Client: A phenylalanine sits amid a largely hydrophobic helical face of my target, an HTH cro/C1-type domain-containing protein from Terasakiella. I have a 64-residue, two-helix minibinder designed for that face.

The target sequence is: MKDIGQRFTEIRKNLGVTQKEFADRLGVSLGSVQGYEYGKVPKGEVLQALLNMGFNLNWLVDGRGTMMRDQSQDVALNRMLMWNVAYFLCKRNDTDEDPELYADAFMEIYDAMVRDSGIKKEGEDSDISNIIDFTLRRLGQ

The starting binder is: MTEEEYKERKRKLIRFLELMLEFLKIYRDYLEKSGGGEYSESNKKINKYNIKIVEKIIEYIKKQ

Folding the sequences together gives this model.
């Protein structure tokens, strides 16, 4: 049975780096990494760094699931959450709008803003403006 | 569509987005009280991201 230190070592081997390189990447000393691989529980900053690298902390700490966190599943769950929030807020606020149509329209604007929040290329910002304009002309039908 | 109808729909959309923002901030406060576990930290990060996205949408529409 693997322990937390053995799983910590597996993360490093997955990255293909030495303990020194891993320490540099995590912003800690070589001795700290050696301690974690011996079984010392990493501090929160190290755990956060591993999370940001895409590793599954439940797996690291107690072996549940797989080493890598599924980022595409997190995105899908977030979009599902946002759609449901929009749907039920529309329904609860006693509007004349179809809640499903309203939630779909919100997600189009949301997705466009997510695209726009990345580093822009020249001439690219009109997409969200067009989507918002289209939505405003469509709502209330 | 008249300019007044467009402005009215814009106001309604902004009000709806502000309700969504209020919900997300209430959820933020809930997540900050809860604590523990990897899922709690992931939910906090996603929630903060969503708050920023909705704030940007509201700001963008108000400048239209």
């Amino acid at each position: 049975m693997k322990d937390i230190g053995q799983r910590f070592t597996e993360i490093r081997k997955n990255l293909g780096v030495t303990q020194k390189e891993f320490a540099d990447r995590l912003g800690v000393s070589l001795g700290s990494v050696q301690g974690y691989e011996y079984g010392k529980v990493p501090k929160g900053e190290v755990l956060q760094a591993l999370l940001n690298m895409g590793f599954n902390l439940n797996w690291l700490v107690d072996g549940r699931g797989t080493m890598m966190r599924d980022q595409s599943q997190d995105v899908a769950l977030n979009r599902m959450l946002m759609w449901n929030v929009a749907y039920f807020l529309c329904k609860r606020n006693d509007t004349d709008e179809d809640p499903e149509l309203y939630a779909d329209a919100f997600m189009e604007i949301y997705d466009a803003m997510v695209r726009d929040s990345g580093i822009k290329k020249e001439g690219e910002d009109s997409d969200i403006s067009n989507i918002i304009d289209f939505t405003l002309r469509r709502l209330g039908q | 569509m008249t300019e007044e109808e467009y402005k009215e729909r814009k106001r309604k959309l902004i009000r709806f987005l502000e309700l969504m923002l209020e919900f997300l901030k209430i959820y933020r406060d809930y997540l900050e009280k809860s604590g523990g576990g990897e899922y709690s930290e992931s939910n906090k990060k996603i929630n903060k991201y969503n708050i920023k996205i909705v704030e940007k949408i509201i700001e963008y529409i108000k400048k239209q």

Consultant: Every structure and binding change here is computed, not measured in the lab. Each variant mutates the best binder so far, the incumbent, and is compared with it.

Client: Binder M20, in helix 1, rests against target V85, A86, L89 and F106. Is M20F favourable or unfavourable for binding?

Consultant: Neither; it is predicted to be neutral, so it is not kept. The ring adds target M82 to those contacts, but binder L24 loses M82, so this may be an even trade.

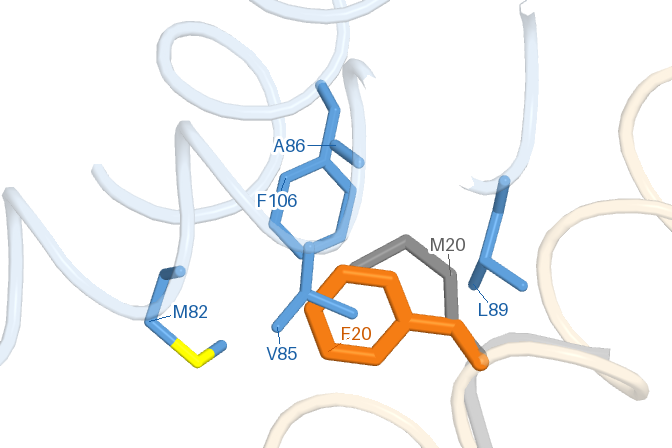
M20F is shown with the old side chain gray, the new one orange, and target M82, V85, A86, L89 and F106 blue. These views use one predicted model apiece and draw its polar contacts as dashes; a bond that most other predictions lack is treated as absent in the text.

Client: Binder Y39, in helix 2, has no steady target contact. Does Y39Q reduce binding?

Consultant: No, predicted binding holds. Glutamine makes no lasting contact either, which probably explains it. The incumbent stays.

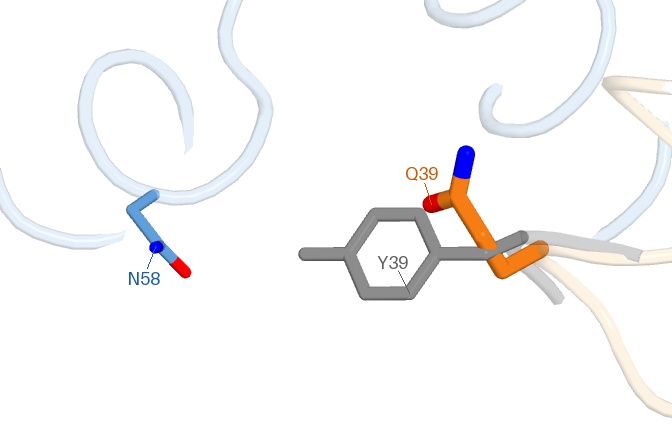
Y39Q is shown with target N58.

Client: Binder L13, in helix 1, touches target L136. Would L13F help or hurt?

Consultant: Neither, really, in the prediction. The ring keeps target L136 and reaches Y102, F106 and I109, while other contacts come and go. There seems to be room for more bulk but little reward, and leucine stays.

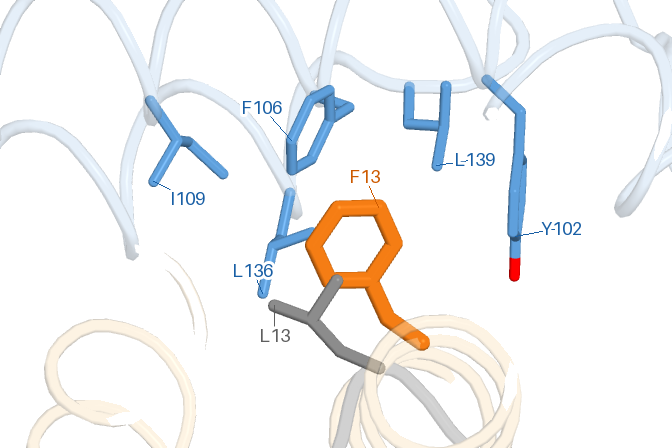
L13F is shown with target Y102, F106, I109 and L136.

Client: Binder K10, in helix 1, also touches target L136, while binder K45, in helix 2, has no steady partner. Is K10F/K45L favourable or unfavourable?

Consultant: Unfavourable, as modelled, so it is dropped. Binder F10 still meets target L136, binder L45 finds target L51, and binder Y6 loses target R137. Replacing two charges with greasy groups may cost something, but neither mutation can be singled out.

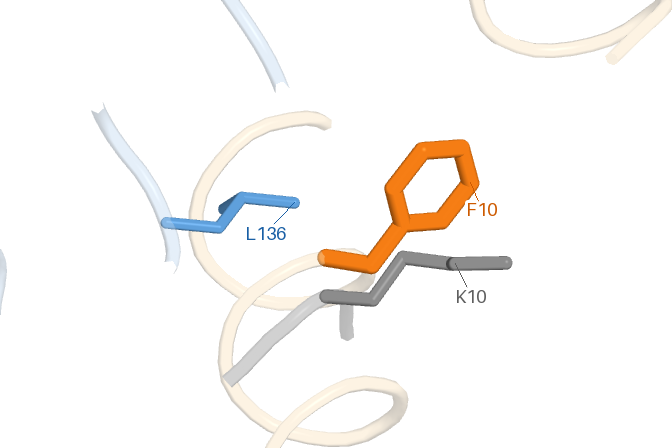
K10F is shown with target L136.

Client: Binder K12, in helix 1, grazes target Y102, and binder I53, in helix 2, sits against target Y110, M113 and V114. Does K12R/I53V reduce binding?

Consultant: No, binding is expected to hold. Arginine forms a salt bridge with target E97, and the smaller valine keeps isoleucine's partners. With no net gain, the incumbent stands.

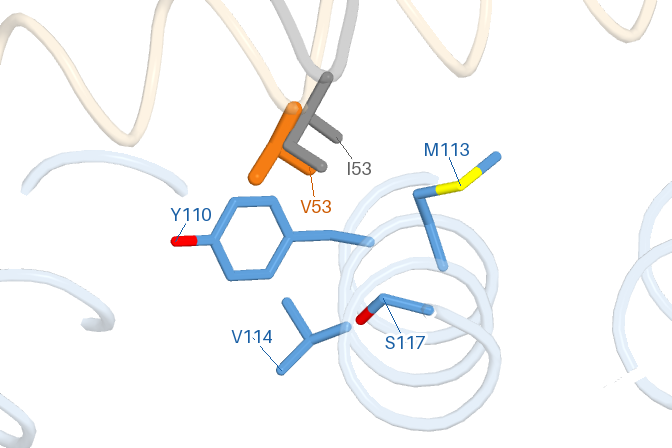
I53V is shown with target Y110, M113 and V114.

Client: In helix 2, binder N50 hydrogen-bonds to target N78 and Y110 and touches M82, while binder I57 lies against target I109 and M113. Would N50F/I57G help or hurt?

Consultant: Hurt, and badly, by the prediction, so it is discarded. The binder cannot be placed reliably, leaving no contacts to read. Phenylalanine cannot make asparagine's hydrogen bonds, and glycine removes packing and tends to loosen a helix; either could be responsible.

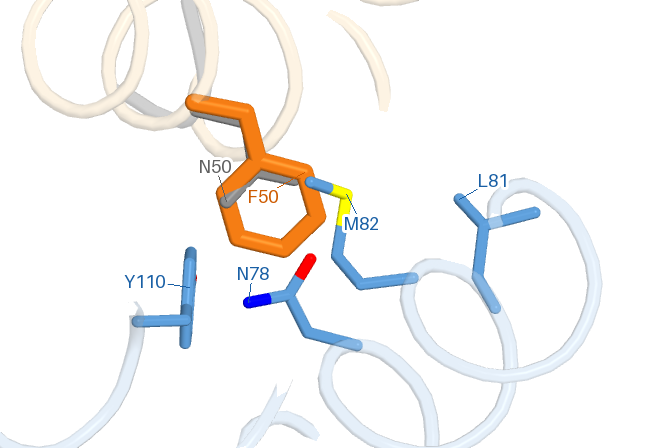
N50F is laid onto the earlier design's pose, with target N78, L81, M82 and Y110.

Client: Binder K56, in helix 2, leans on target M113. Is K56L favourable or unfavourable?

Consultant: Neither; the computed effect is neutral, and lysine stays. Leucine touches the same methionine, probably doing what lysine's hydrocarbon stem already does.

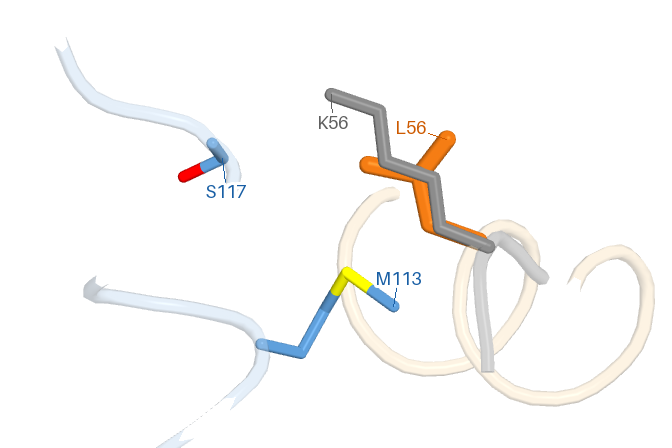
K56L is shown with target M113 and S117.

Client: In helix 1, binder F16 nestles among target A86, L89, C90 and Y102, and binder L19 just brushes target L89 and N93. Does F16I/L19I reduce binding?

Consultant: Yes, it reduces predicted binding, so the incumbent remains. Binder I16 keeps target L89 and Y102 but trades A86 and C90 for N93 and T95, and binder I19 meets target L89. Binder R9 also loses its hydrogen bond to the target's L139 backbone. Losing the ring's fit is a plausible cause, though the mutations are not separated.

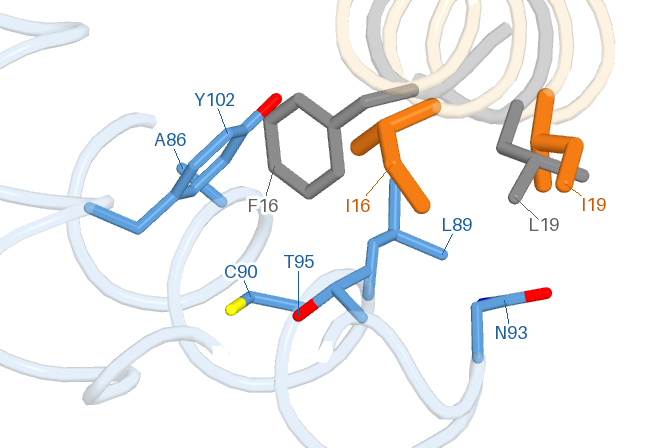
F16I/L19I is shown with target A86, L89, C90, N93, T95 and Y102.

Client: Back to binder N50, with its hydrogen bonds to target N78 and Y110. Would N50Y alone help or hurt?

Consultant: Hurt; the predicted loss is large, and asparagine stays. Again no dependable bound arrangement emerges. Both variants with a ring here fare very poorly, suggesting a tight polar spot where even a hydroxyl-bearing ring cannot replace a small amide.

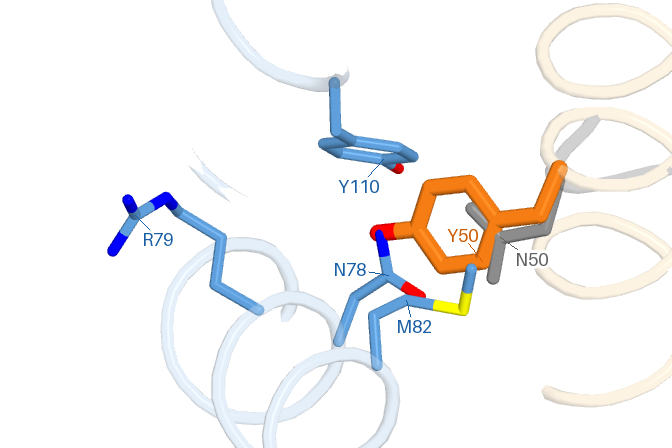
N50Y is laid onto the earlier design's pose, with target N78, R79, M82 and Y110.

Client: In helix 2, binder E38 touches target L51, and binder Y49 touches target V114. Is E38H/Y49T favourable or unfavourable?

Consultant: Neither; it is modelled as neutral and is not adopted. Histidine keeps target L51, but binder T49 and I53 both lack contact with target V114. Binder Q64 gains target S129 and I132, which may compensate.

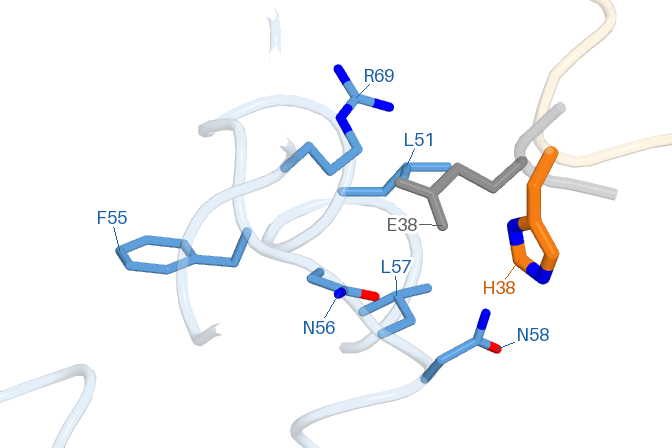
E38H is shown with target L51, F55, N56 and their neighbours.

Client: Take binder L13 again, against target L136. Does L13N reduce binding?

Consultant: Yes, predicted binding falls sharply, so leucine remains. Asparagine still touches target L136 and hydrogen-bonds to Y102, but binder Y6 and R9 stop packing against target L136, and binder M1 leaves target R137. Since phenylalanine is tolerated, this position probably needs a hydrophobic side chain, and a new hydrogen bond does not repay burying an amide.

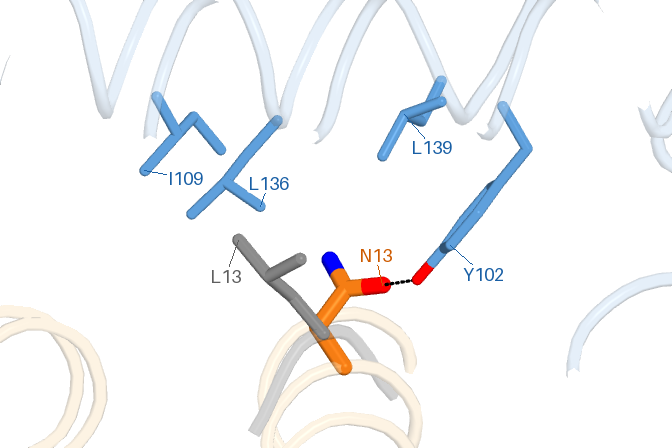
L13N is shown with target Y102, I109, L136 and L139.

Client: Would E38I, at the binder glutamate touching target L51, help or hurt?

Consultant: Neither, really; expected binding is about level, and the incumbent stays. Isoleucine only skims target N52, so the contact with target L51 looks dispensable.

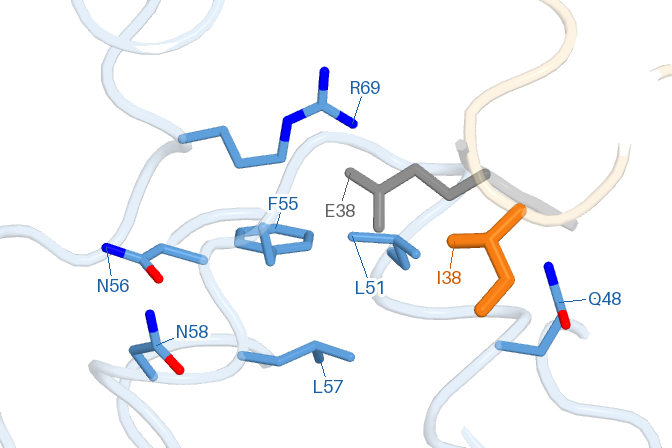
E38I is shown with target Q48, L51, F55 and their neighbours.

Client: Now pair that with a mutation at binder V54, in helix 2, which hardly reaches target M82 and F106. Is E38I/V54Q favourable or unfavourable?

Consultant: Neither, according to the prediction, so neither is kept. Isoleucine has no steady contact, while the longer glutamine reaches target F106, apparently to little effect.

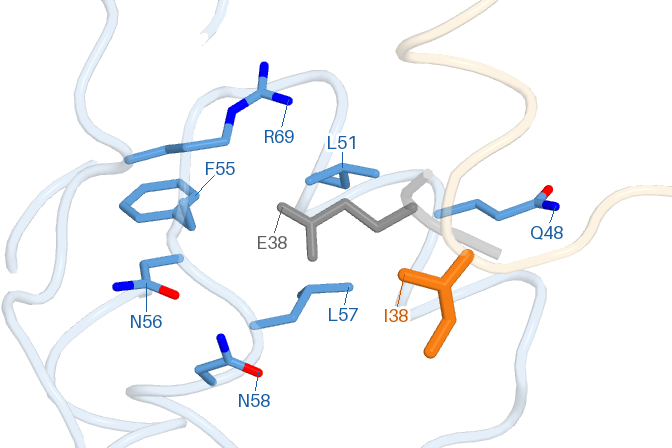
E38I, from the paired variant, is shown with target Q48, L51, F55 and their neighbours.

Client: Binder E41, in helix 2, has no lasting target contact. Does E41M reduce binding?

Consultant: No, computed binding holds, and the starting design is still the incumbent. Methionine finds no partner either, so its hydrophobic surface presumably goes unused.

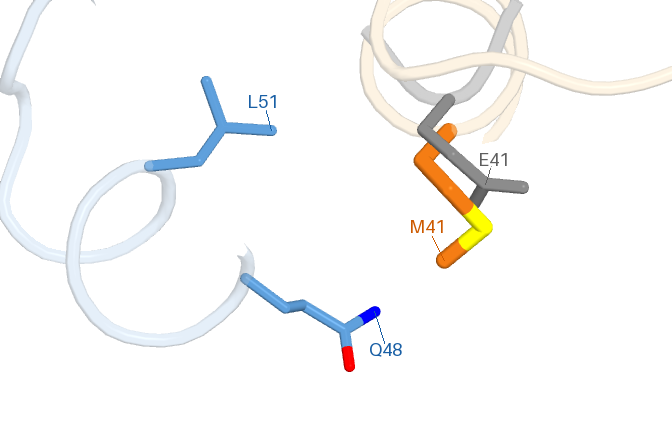
E41M is shown with target Q48 and L51.

Client: Late in helix 2, binder I57 meets target I109 and M113, and binder I61 meets target I132. Would I57M/I61V help or hurt?

Consultant: Help, by the prediction, and this becomes the incumbent. Binder M57 keeps the old partners and extends to target F106 and Y110, while binder V61 retains target I132. Binder F16 gains target F106, and binder Q64 hydrogen-bonds to target S129, though binder Y60 loses target S129 and I132. Long, flexible methionine plausibly fits against the aromatic rings better than branched isoleucine, but the credit belongs to the pair.

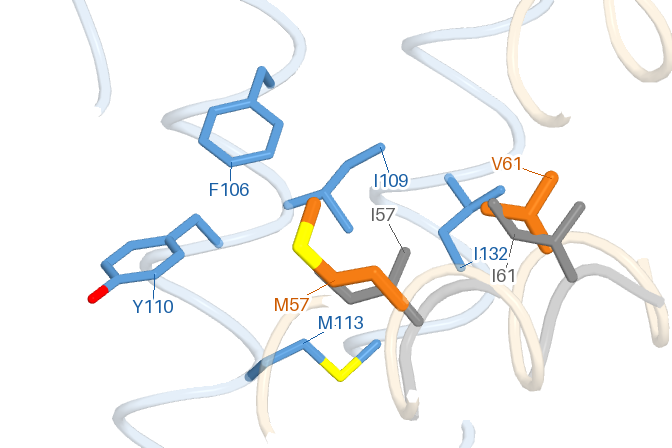
I57M/I61V is shown with target F106, I109, Y110, M113 and I132.

Client: In this incumbent, binder L19 rests on target N93. Is L19Q favourable or unfavourable?

Consultant: Neither; it looks neutral as modelled, and leucine stays. Glutamine hydrogen-bonds to target N93, perhaps worth about as much as the packing it replaces.

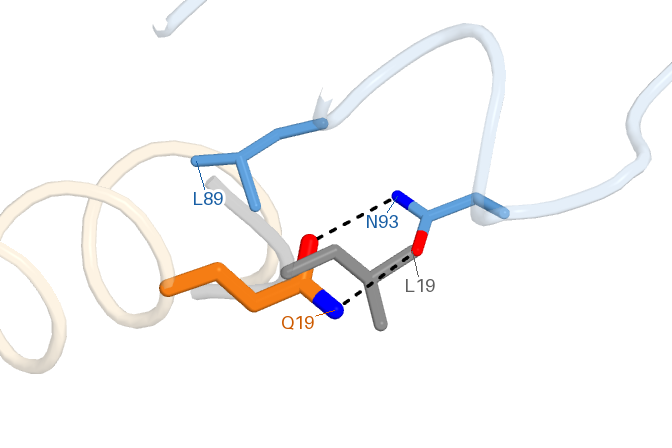
L19Q is shown with target L89 and N93.

Client: Binder F23, in helix 1, lies against target V85. Does F23W reduce binding?

Consultant: No, it increases predicted binding, and F23W joins the incumbent. Tryptophan has the same partner, target V85, so the contacts do not explain the gain. Its broader ring may cover that patch more fully.

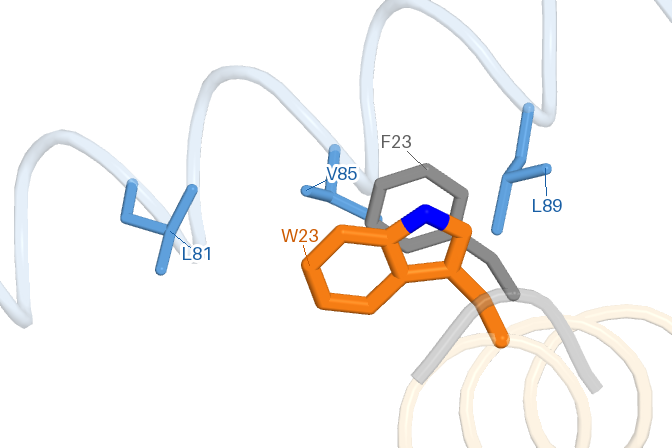
F23W is shown with target L81, V85 and L89.

Client: Binder M20 still touches target V85, A86, L89 and F106, and binder K56 touches target M113. Would M20F/K56F help or hurt?

Consultant: Hurt, the prediction says, so it is set aside. Binder F20 again takes target M82 from binder L24, binder F56 scarcely reaches target M113, and binder L13 loses target L139. M20F alone is neutral in the starting design, which casts suspicion on K56F, but a ring at binder position 20 might also fit less well alongside W23 and M57.

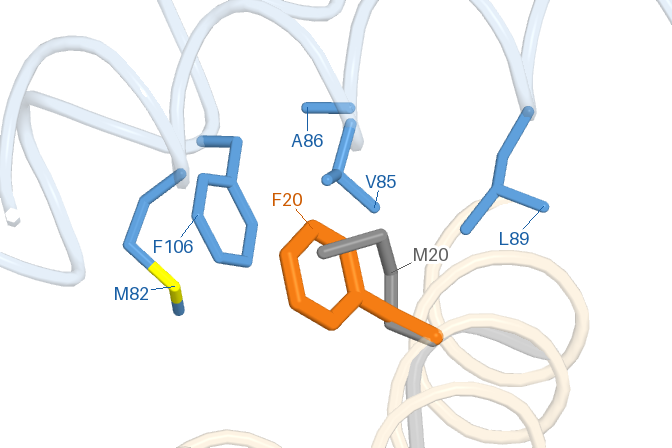
M20F is shown with the old binder laid onto the new pose, beside target M82, V85, A86, L89 and F106.

Client: Which design comes out best overall?

Consultant: The one carrying F23W/I57M/I61V. It is predicted to bind better than the start, with a confidently modelled interface.

Its sequence is: MTEEEYKERKRKLIRFLELMLEWLKIYRDYLEKSGGGEYSESNKKINKYNIKIVEKMIEYVKKQ

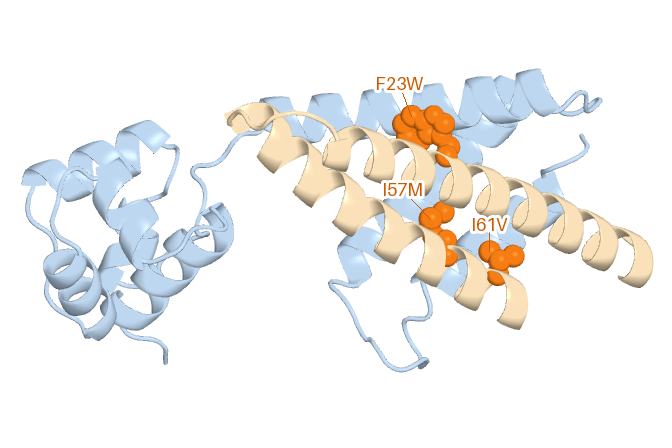
The final complex is shown with the target pale blue, the binder pale orange, and the F23W/I57M/I61V side chains as orange spheres.

Client: What does this target want from a binder?

Consultant: The predictions favour a hydrophobic core supplied by both helices. On binder helix 1, that means leucine or phenylalanine at 13 against target L136, probably a ring at 16 among target A86, L89, C90 and Y102, methionine at 20, and tryptophan at 23 over target V85. On helix 2, they favour methionine at 57, reaching target F106 and Y110, together with valine at 61 against target I132.

They also favour keeping the small polar binder N50, hydrogen-bonded to target N78 and Y110. Binder Y6 and R9 add modelled hydrogen bonds to target D133 and the backbone around target L136, though no variant tests them.

The predictions argue most strongly against an aromatic ring at binder position 50 or a polar amide at 13, and also against the pairs K10F/K45L, F16I/L19I and M20F/K56F. The mutations tried at binder positions 38, 39 and 41 make little computed difference, and an extra contact is not in itself a sign of better predicted binding.